Student: The target is the resolvase/invertase-type recombinase catalytic domain-containing protein from Halalkalicoccus.

Target sequence: MTTSNASHRIVVYLRASASLPARERQREVIERVERLERQGRIAGLRVRHWDDRVVVENGADGTVETFEAFKARAAEIGHTIEPFFQEHERADAREIVFPIICIAVHSGDELVRVFPCRDETAAYSVWDCLTALETDGELVGLAD

Starting binder: SESEDFSEFASIKADTEFQEFLEIGAEARSIEDIKKAEEQKEKLLKHKNDPKAIQYLKEQLAKYGVDLSKSGKKDFSIEELHDAFIEHLKKKLQ

Modelled complex:
Amino acid sequence: MTTSNASHRIVVYLRASASLPARERQREVIERVERLERQGRIAGLRVRHWDDRVVVENGADGTVETFEAFKARAAEIGHTIEPFFQEHERADAREIVFPIICIAVHSGDELVRVFPCRDETAAYSVWDCLTALETDGELVGLAD
Amino acid sequence: SESEDFSEFASIKADTEFQEFLEIGAEARSIEDIKKAEEQKEKLLKHKNDPKAIQYLKEQLAKYGVDLSKSGKKDFSIEELHDAFIEHLKKKLQ
């Protein structure tokens, strides 16, 4: 019994308005994750969309909560999601800029990894994530 | 304060196109992938006369690890910034 990626659920976040080159990359990612799901290499797939940014003046926003969870998880393993996600603070608002593609990996209800991310020496892309899933490898960066 | 949202313009309009360029390039895994980033040049050049867009791209390049200080220049065109990123990516692949 492997504890590999077959038990993981994948959520792919896509920028809703994207140029043709960006949409081609989005399509490639979706096709590869859909194939993984058909092969039983992951436990499930959801596709979500977001705008390129959100501006929040007051109160909570679901995409802001998602961003904070991603940032916190990356930090737990010594990573950052900047500059792929960017946060700008203003006097009375927050602006969060989202990447064209993000993959969130969950084990059950627990967020395990977010792509893209980086540490001081390397960036870990959504493509690195796909390669790890396709080769039944450990998710690159750190086992945690 | 300014009557127009110049910082928002740089954040919303040019930012999106520049961020797509930077993200596509930063995820390049081959020379062919870098060529796809190079194909974005025309979109970036639409902003060549916008000093806020130029400054934004310069700041973004620094976040992506591009060191522009070696040239000794403070002022860059959009084309120069684009080409600096492409050269940076080619060096990373070596």

Tutor: Every structure and outcome here is a computed prediction, with no binding measurements behind it.

Student: Which direction does affinity move with the binder edits I12K+D15E?

Tutor: Upward, in the prediction, so this becomes the incumbent. K12 still rests against target R53 and adds a salt bridge to target E95, despite nearby positive charges. E15 keeps the aspartate's bridge to R53. Neither edit can be credited separately.

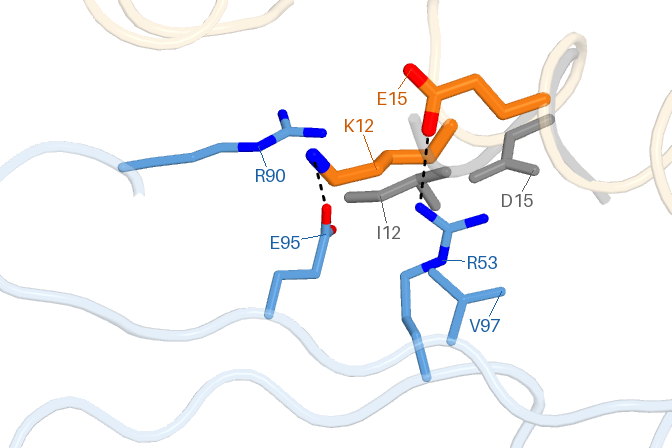
I12K+D15E, with old side chains gray, new ones orange, and target R53, R90, E95 and V97 blue. Dashes in these pictures mark polar contacts in a single prediction; the text counts only contacts that most of the models share.

Student: Does E15Y tend to improve or spoil binding?

Tutor: It is predicted to spoil it. Tyrosine lies against target R53 and V97 but gives up the salt bridge, suggesting that charge matters more than bulk here.

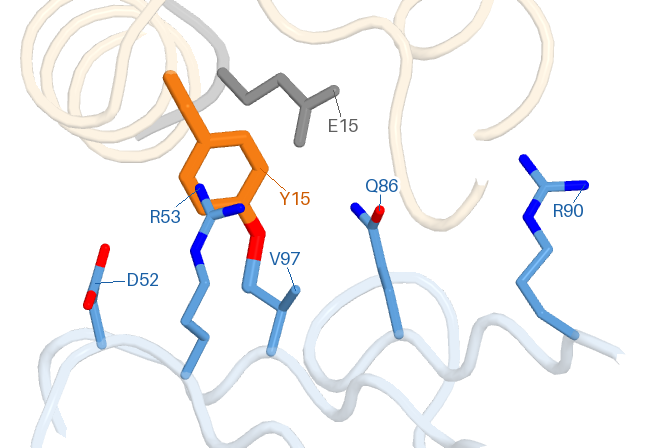
E15Y beside target R53, R90 and V97.

Student: Is binding preserved with I24D?

Tutor: No, predicted binding is reduced. Isoleucine touches target P21, A22 and R25, while aspartate keeps only R25. Its new salt bridge there apparently cannot replace the nonpolar contact.

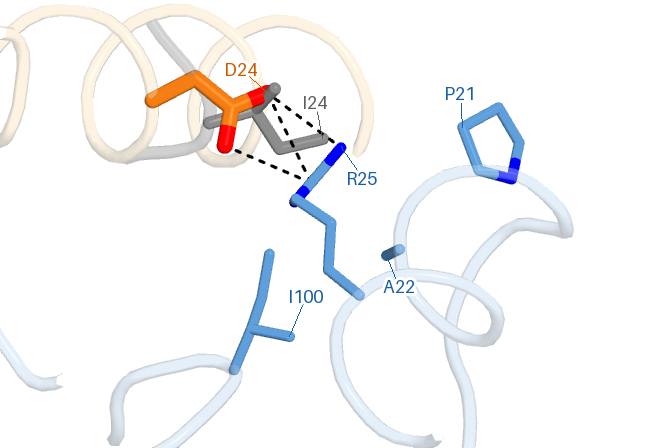
I24D among target P21, A22, R25 and I100.

Student: Gain, loss or no change from E27V?

Tutor: A predicted loss. Glutamate lies against target W127 and hydrogen-bonds to it. Valine, shorter and nonpolar, only grazes target R25 and W127.

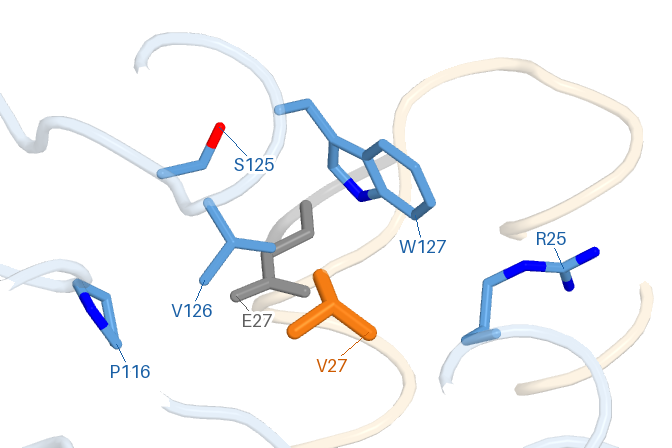
E27V near target R25, S125, V126 and W127.

Student: Does the binder bind better with Q19S?

Tutor: Yes, far better by prediction, and the edit joins the incumbent. Glutamine only brushes target R15 and V97, whereas serine hydrogen-bonds to R15. New hydrogen bonds involving backbone atoms also link binder K12, E23 and E27 to target R53, I101 and W127, respectively. The smaller residue may let the helix settle closer, although binder E20 loses its salt bridge to R15.

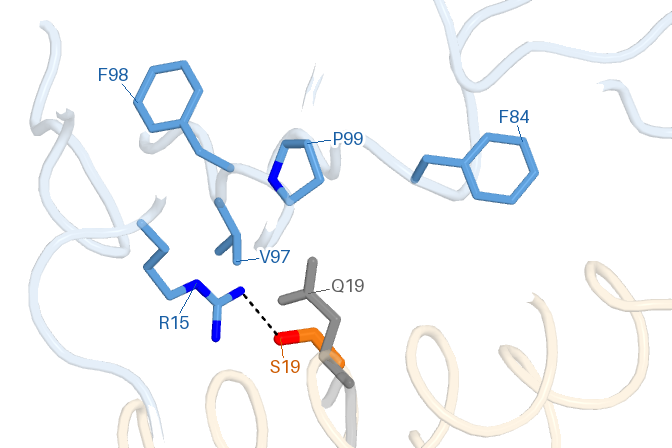
Q19S beside target R15, F84 and V97.

Student: Will the target be bound less tightly after S19Q+D33V?

Tutor: Yes, much less tightly, the prediction says. The step removes the serine that bonds to target R15 and the aspartate that pairs with target R25. The binder cannot be placed reliably, so its new contacts are unknown. Undoing Q19S probably contributes, but D33V's share is unclear.

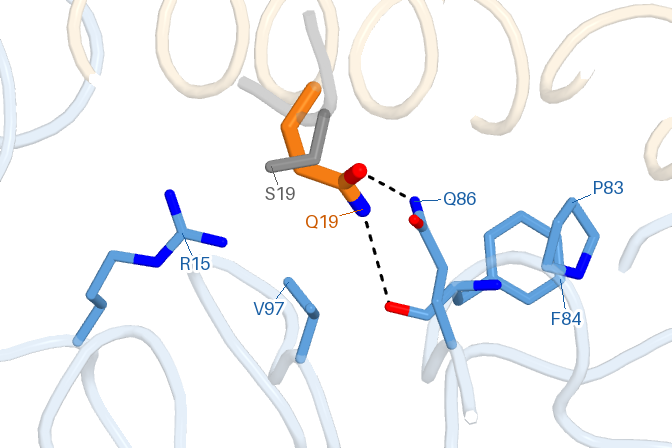
S19Q with target R15, F84 and V97.

Student: Which way does affinity go with K12I+R29N?

Tutor: Sharply downward, as modelled. In the incumbent, K12 pairs with target E95, while the binder's loop residue R29 pairs with target E28 and leans on W127. Both positive charges disappear, but with no dependable structure for this variant, their role is only an inference.

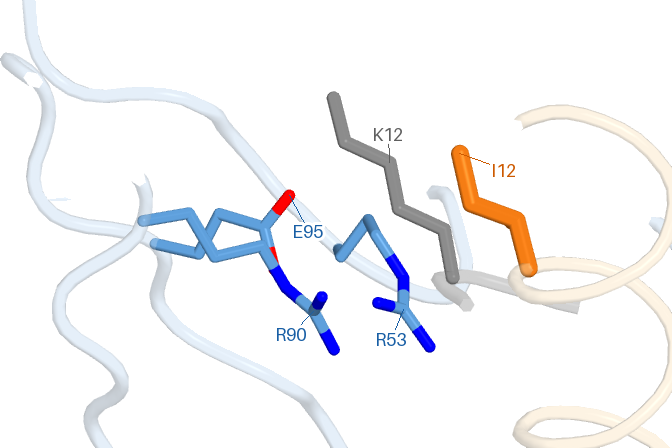
K12I near target R53, R90 and E95.

Student: Would E23Q improve binding or spoil it?

Tutor: It seems to do neither in the prediction, so E23 stays. Glutamine keeps the contact with target P99 and I100 and the bond to I100's backbone, while trading a backbone partner on the target, I101, for F84. Shape and hydrogen bonding seem to count more than charge here.

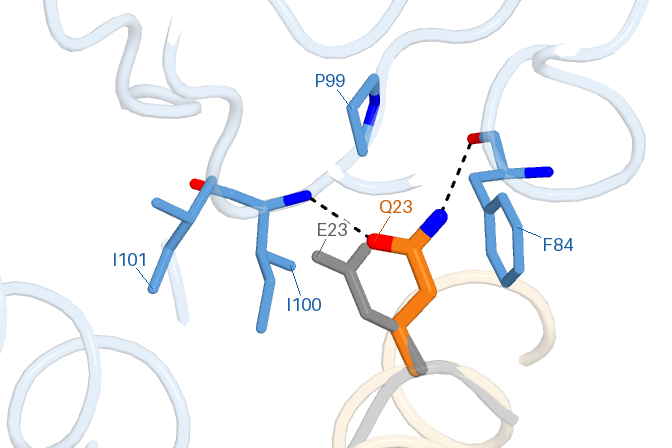
E23Q among target F84, P99, I100 and I101.

Student: Does the F9Q variant preserve binding?

Tutor: Yes, predicted binding is essentially preserved, and the incumbent stands. This loop phenylalanine rests on target R90, while glutamine finds no lasting partner, so that contact looks dispensable.

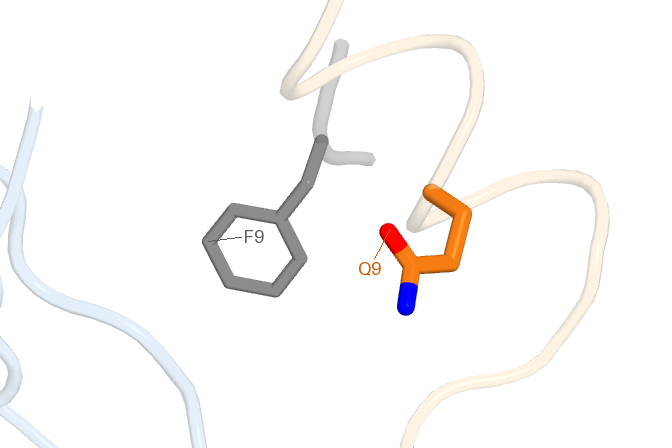
F9Q, with the old binder laid onto the new pose and no target residue close enough to draw.

Student: Is I24L a gain, a loss or no change?

Tutor: A computed gain, and it is carried forward. Leucine retains the contacts with target A22, R25 and I100, including a backbone hydrogen bond with R25, and also reaches target P21. Branching farther from the backbone may fit this largely nonpolar patch better.

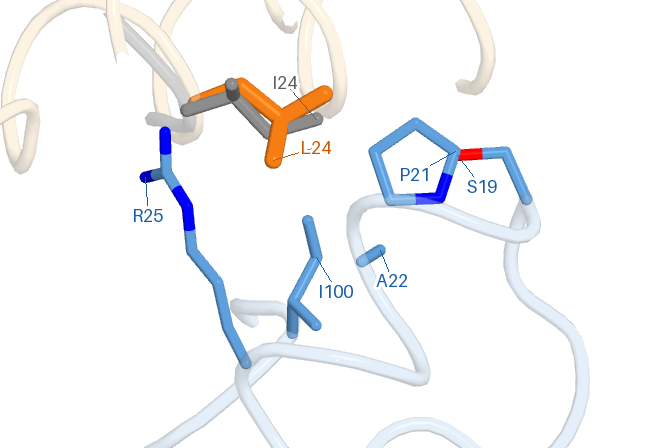
I24L among target P21, A22, R25 and I100.

Student: Is the target bound better with E20L?

Tutor: No, it is predicted to be bound far worse. Glutamate hydrogen-bonds to both the side chain and backbone of target S19, and touches target A22 and I100. Leucine's side chain cannot form those bonds, a likely cause, though no trustworthy arrangement of the complex emerges.

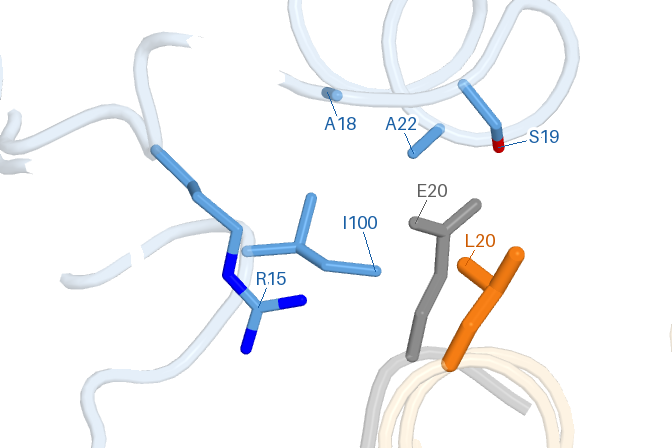
E20L beside target R15, S19, A22 and I100.

Student: Will F9H loosen the hold on the target?

Tutor: No, the expected hold is about equally tight, and F9 stays. Histidine keeps the contact with target R90 and adds a hydrogen bond to the backbone of target E89, without evident benefit.

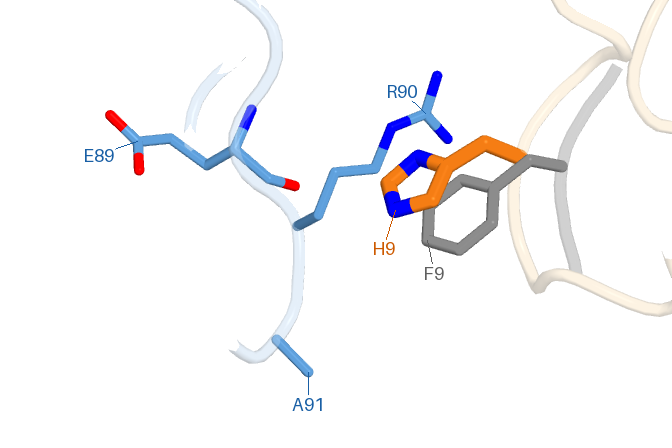
F9H near target E89, R90 and A91.

Student: Where does affinity move with R29G?

Tutor: Far downward, by prediction. Arginine's salt bridge to target E28 and its contact with target W127 vanish, and binder K36 loses touch with target P21. Arginine seems valuable despite the target's nearby R32, and glycine may also make the loop too flexible.

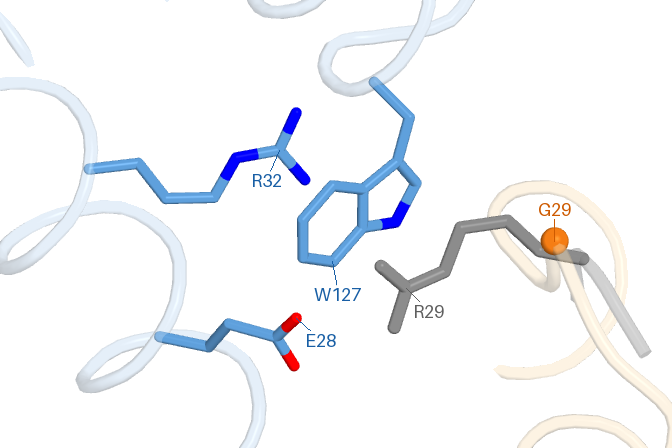
R29G with target E28, R32 and W127.

Student: Does E27A help or harm binding?

Tutor: It harms predicted binding. Here glutamate touches target S125 and makes backbone-mediated hydrogen bonds with target V126 and W127. Alanine merely skims target R25 and W127, and binder L24 loses its hold on R25. Like valine, alanine probably lacks the necessary reach and polarity.

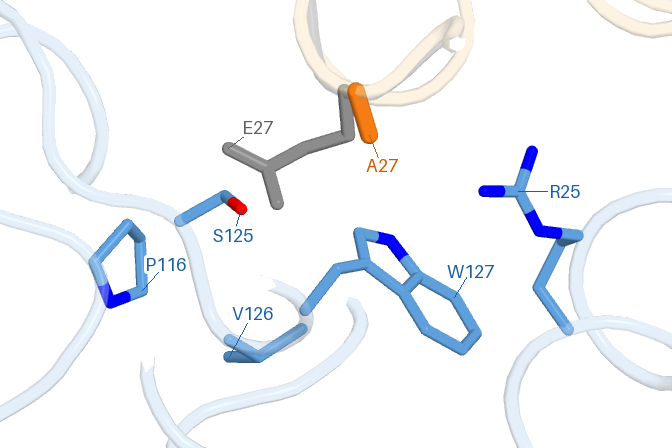
E27A near target R25, S125, V126 and W127.

Student: Is binding preserved with K12I+R29G?

Tutor: No, modelled binding is greatly reduced. The salt bridges to target E95 and E28 are gone, I12 hardly reaches target R53, and G29 has no stable partner. R29G alone already causes a large drop, so this step says little about K12I.

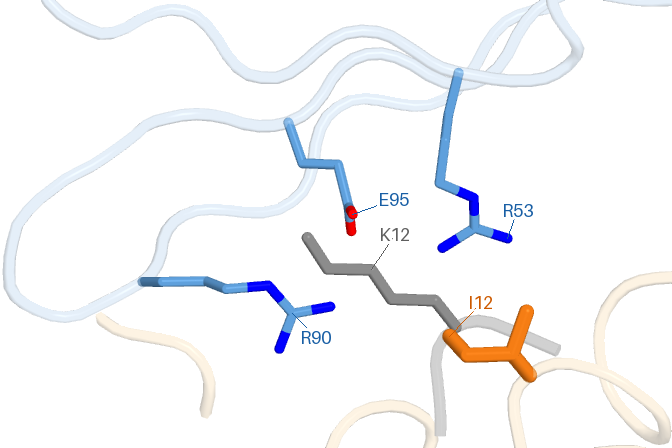
K12I beside target R53, R90 and E95.

Student: Gain, loss or no change with E80D?

Tutor: No predicted change, so the incumbent remains. Neither acid makes sustained contact with the target from this position in the binder's last helix.

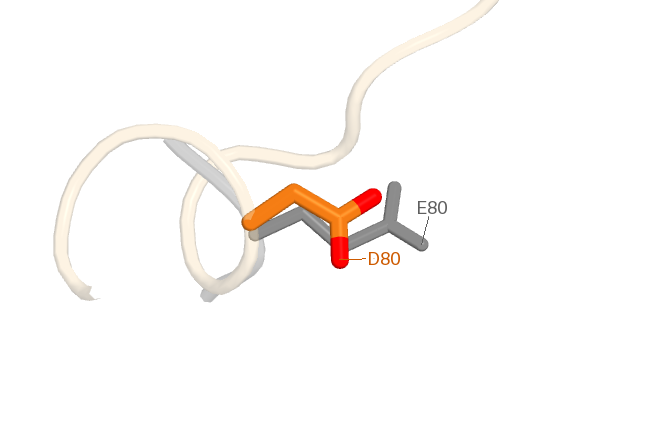
E80D, with no target residue near enough to show.

Student: Does D33N+Y56W make the binder bind better?

Tutor: No, far worse in the prediction. D33 sits against target R25 with a backbone hydrogen bond, whereas asparagine scarcely meets it. Y56 hydrogen-bonds to target Q86 and touches target H88, whereas tryptophan only rests on Q86. Binder E27 also loses its bonds to target V126 and W127. Either edit, or both, could be responsible.

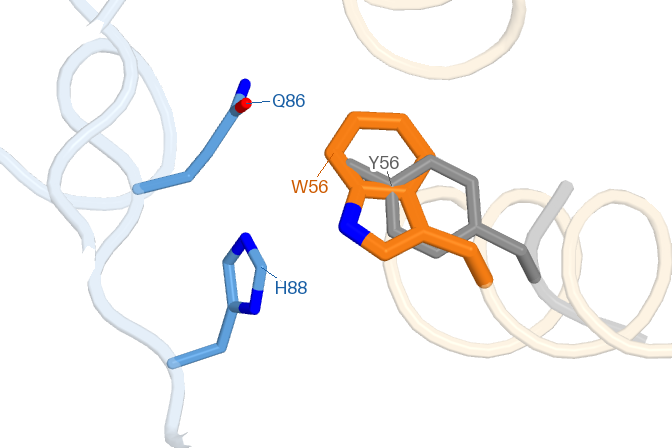
Y56W beside target Q86 and H88.

Student: Which design comes out best overall?

Tutor: The incumbent carrying I12K+D15E+Q19S+I24L, which is predicted to bind far better than the start.

Its sequence: SESEDFSEFASKKAETEFSEFLELGAEARSIEDIKKAEEQKEKLLKHKNDPKAIQYLKEQLAKYGVDLSKSGKKDFSIEELHDAFIEHLKKKLQ

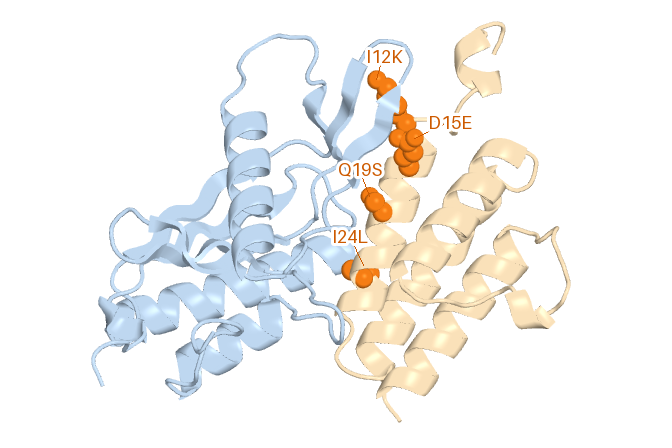
The whole final complex, with the target pale blue, the binder pale orange and the side chains that differ from the start as orange spheres.

Student: What does this target want from a binder?

Tutor: The predictions favor an interface carried by the binder's second helix and the loop after it. They prefer a small hydrogen-bonding serine at 19 facing target R15, glutamate at 20 for target S19, and leucine at 24 against target P21, A22 and I100. Glutamate at 27 and arginine at 29 engage the area around target W127 and E28. Lysine at 12 and glutamate at 15 are favored as a pair, near target E95 and R53. Binder D33 and Y56 are worth keeping, though their separate roles are unresolved.

Position 23 accepts glutamate or glutamine, and positions 9 and 80 tolerate the edits tried. The predictions argue against nonpolar or aromatic replacements for the acids at 15, 20 and 27, the longer glutamine at 19, aspartate at 24, and glycine at 29.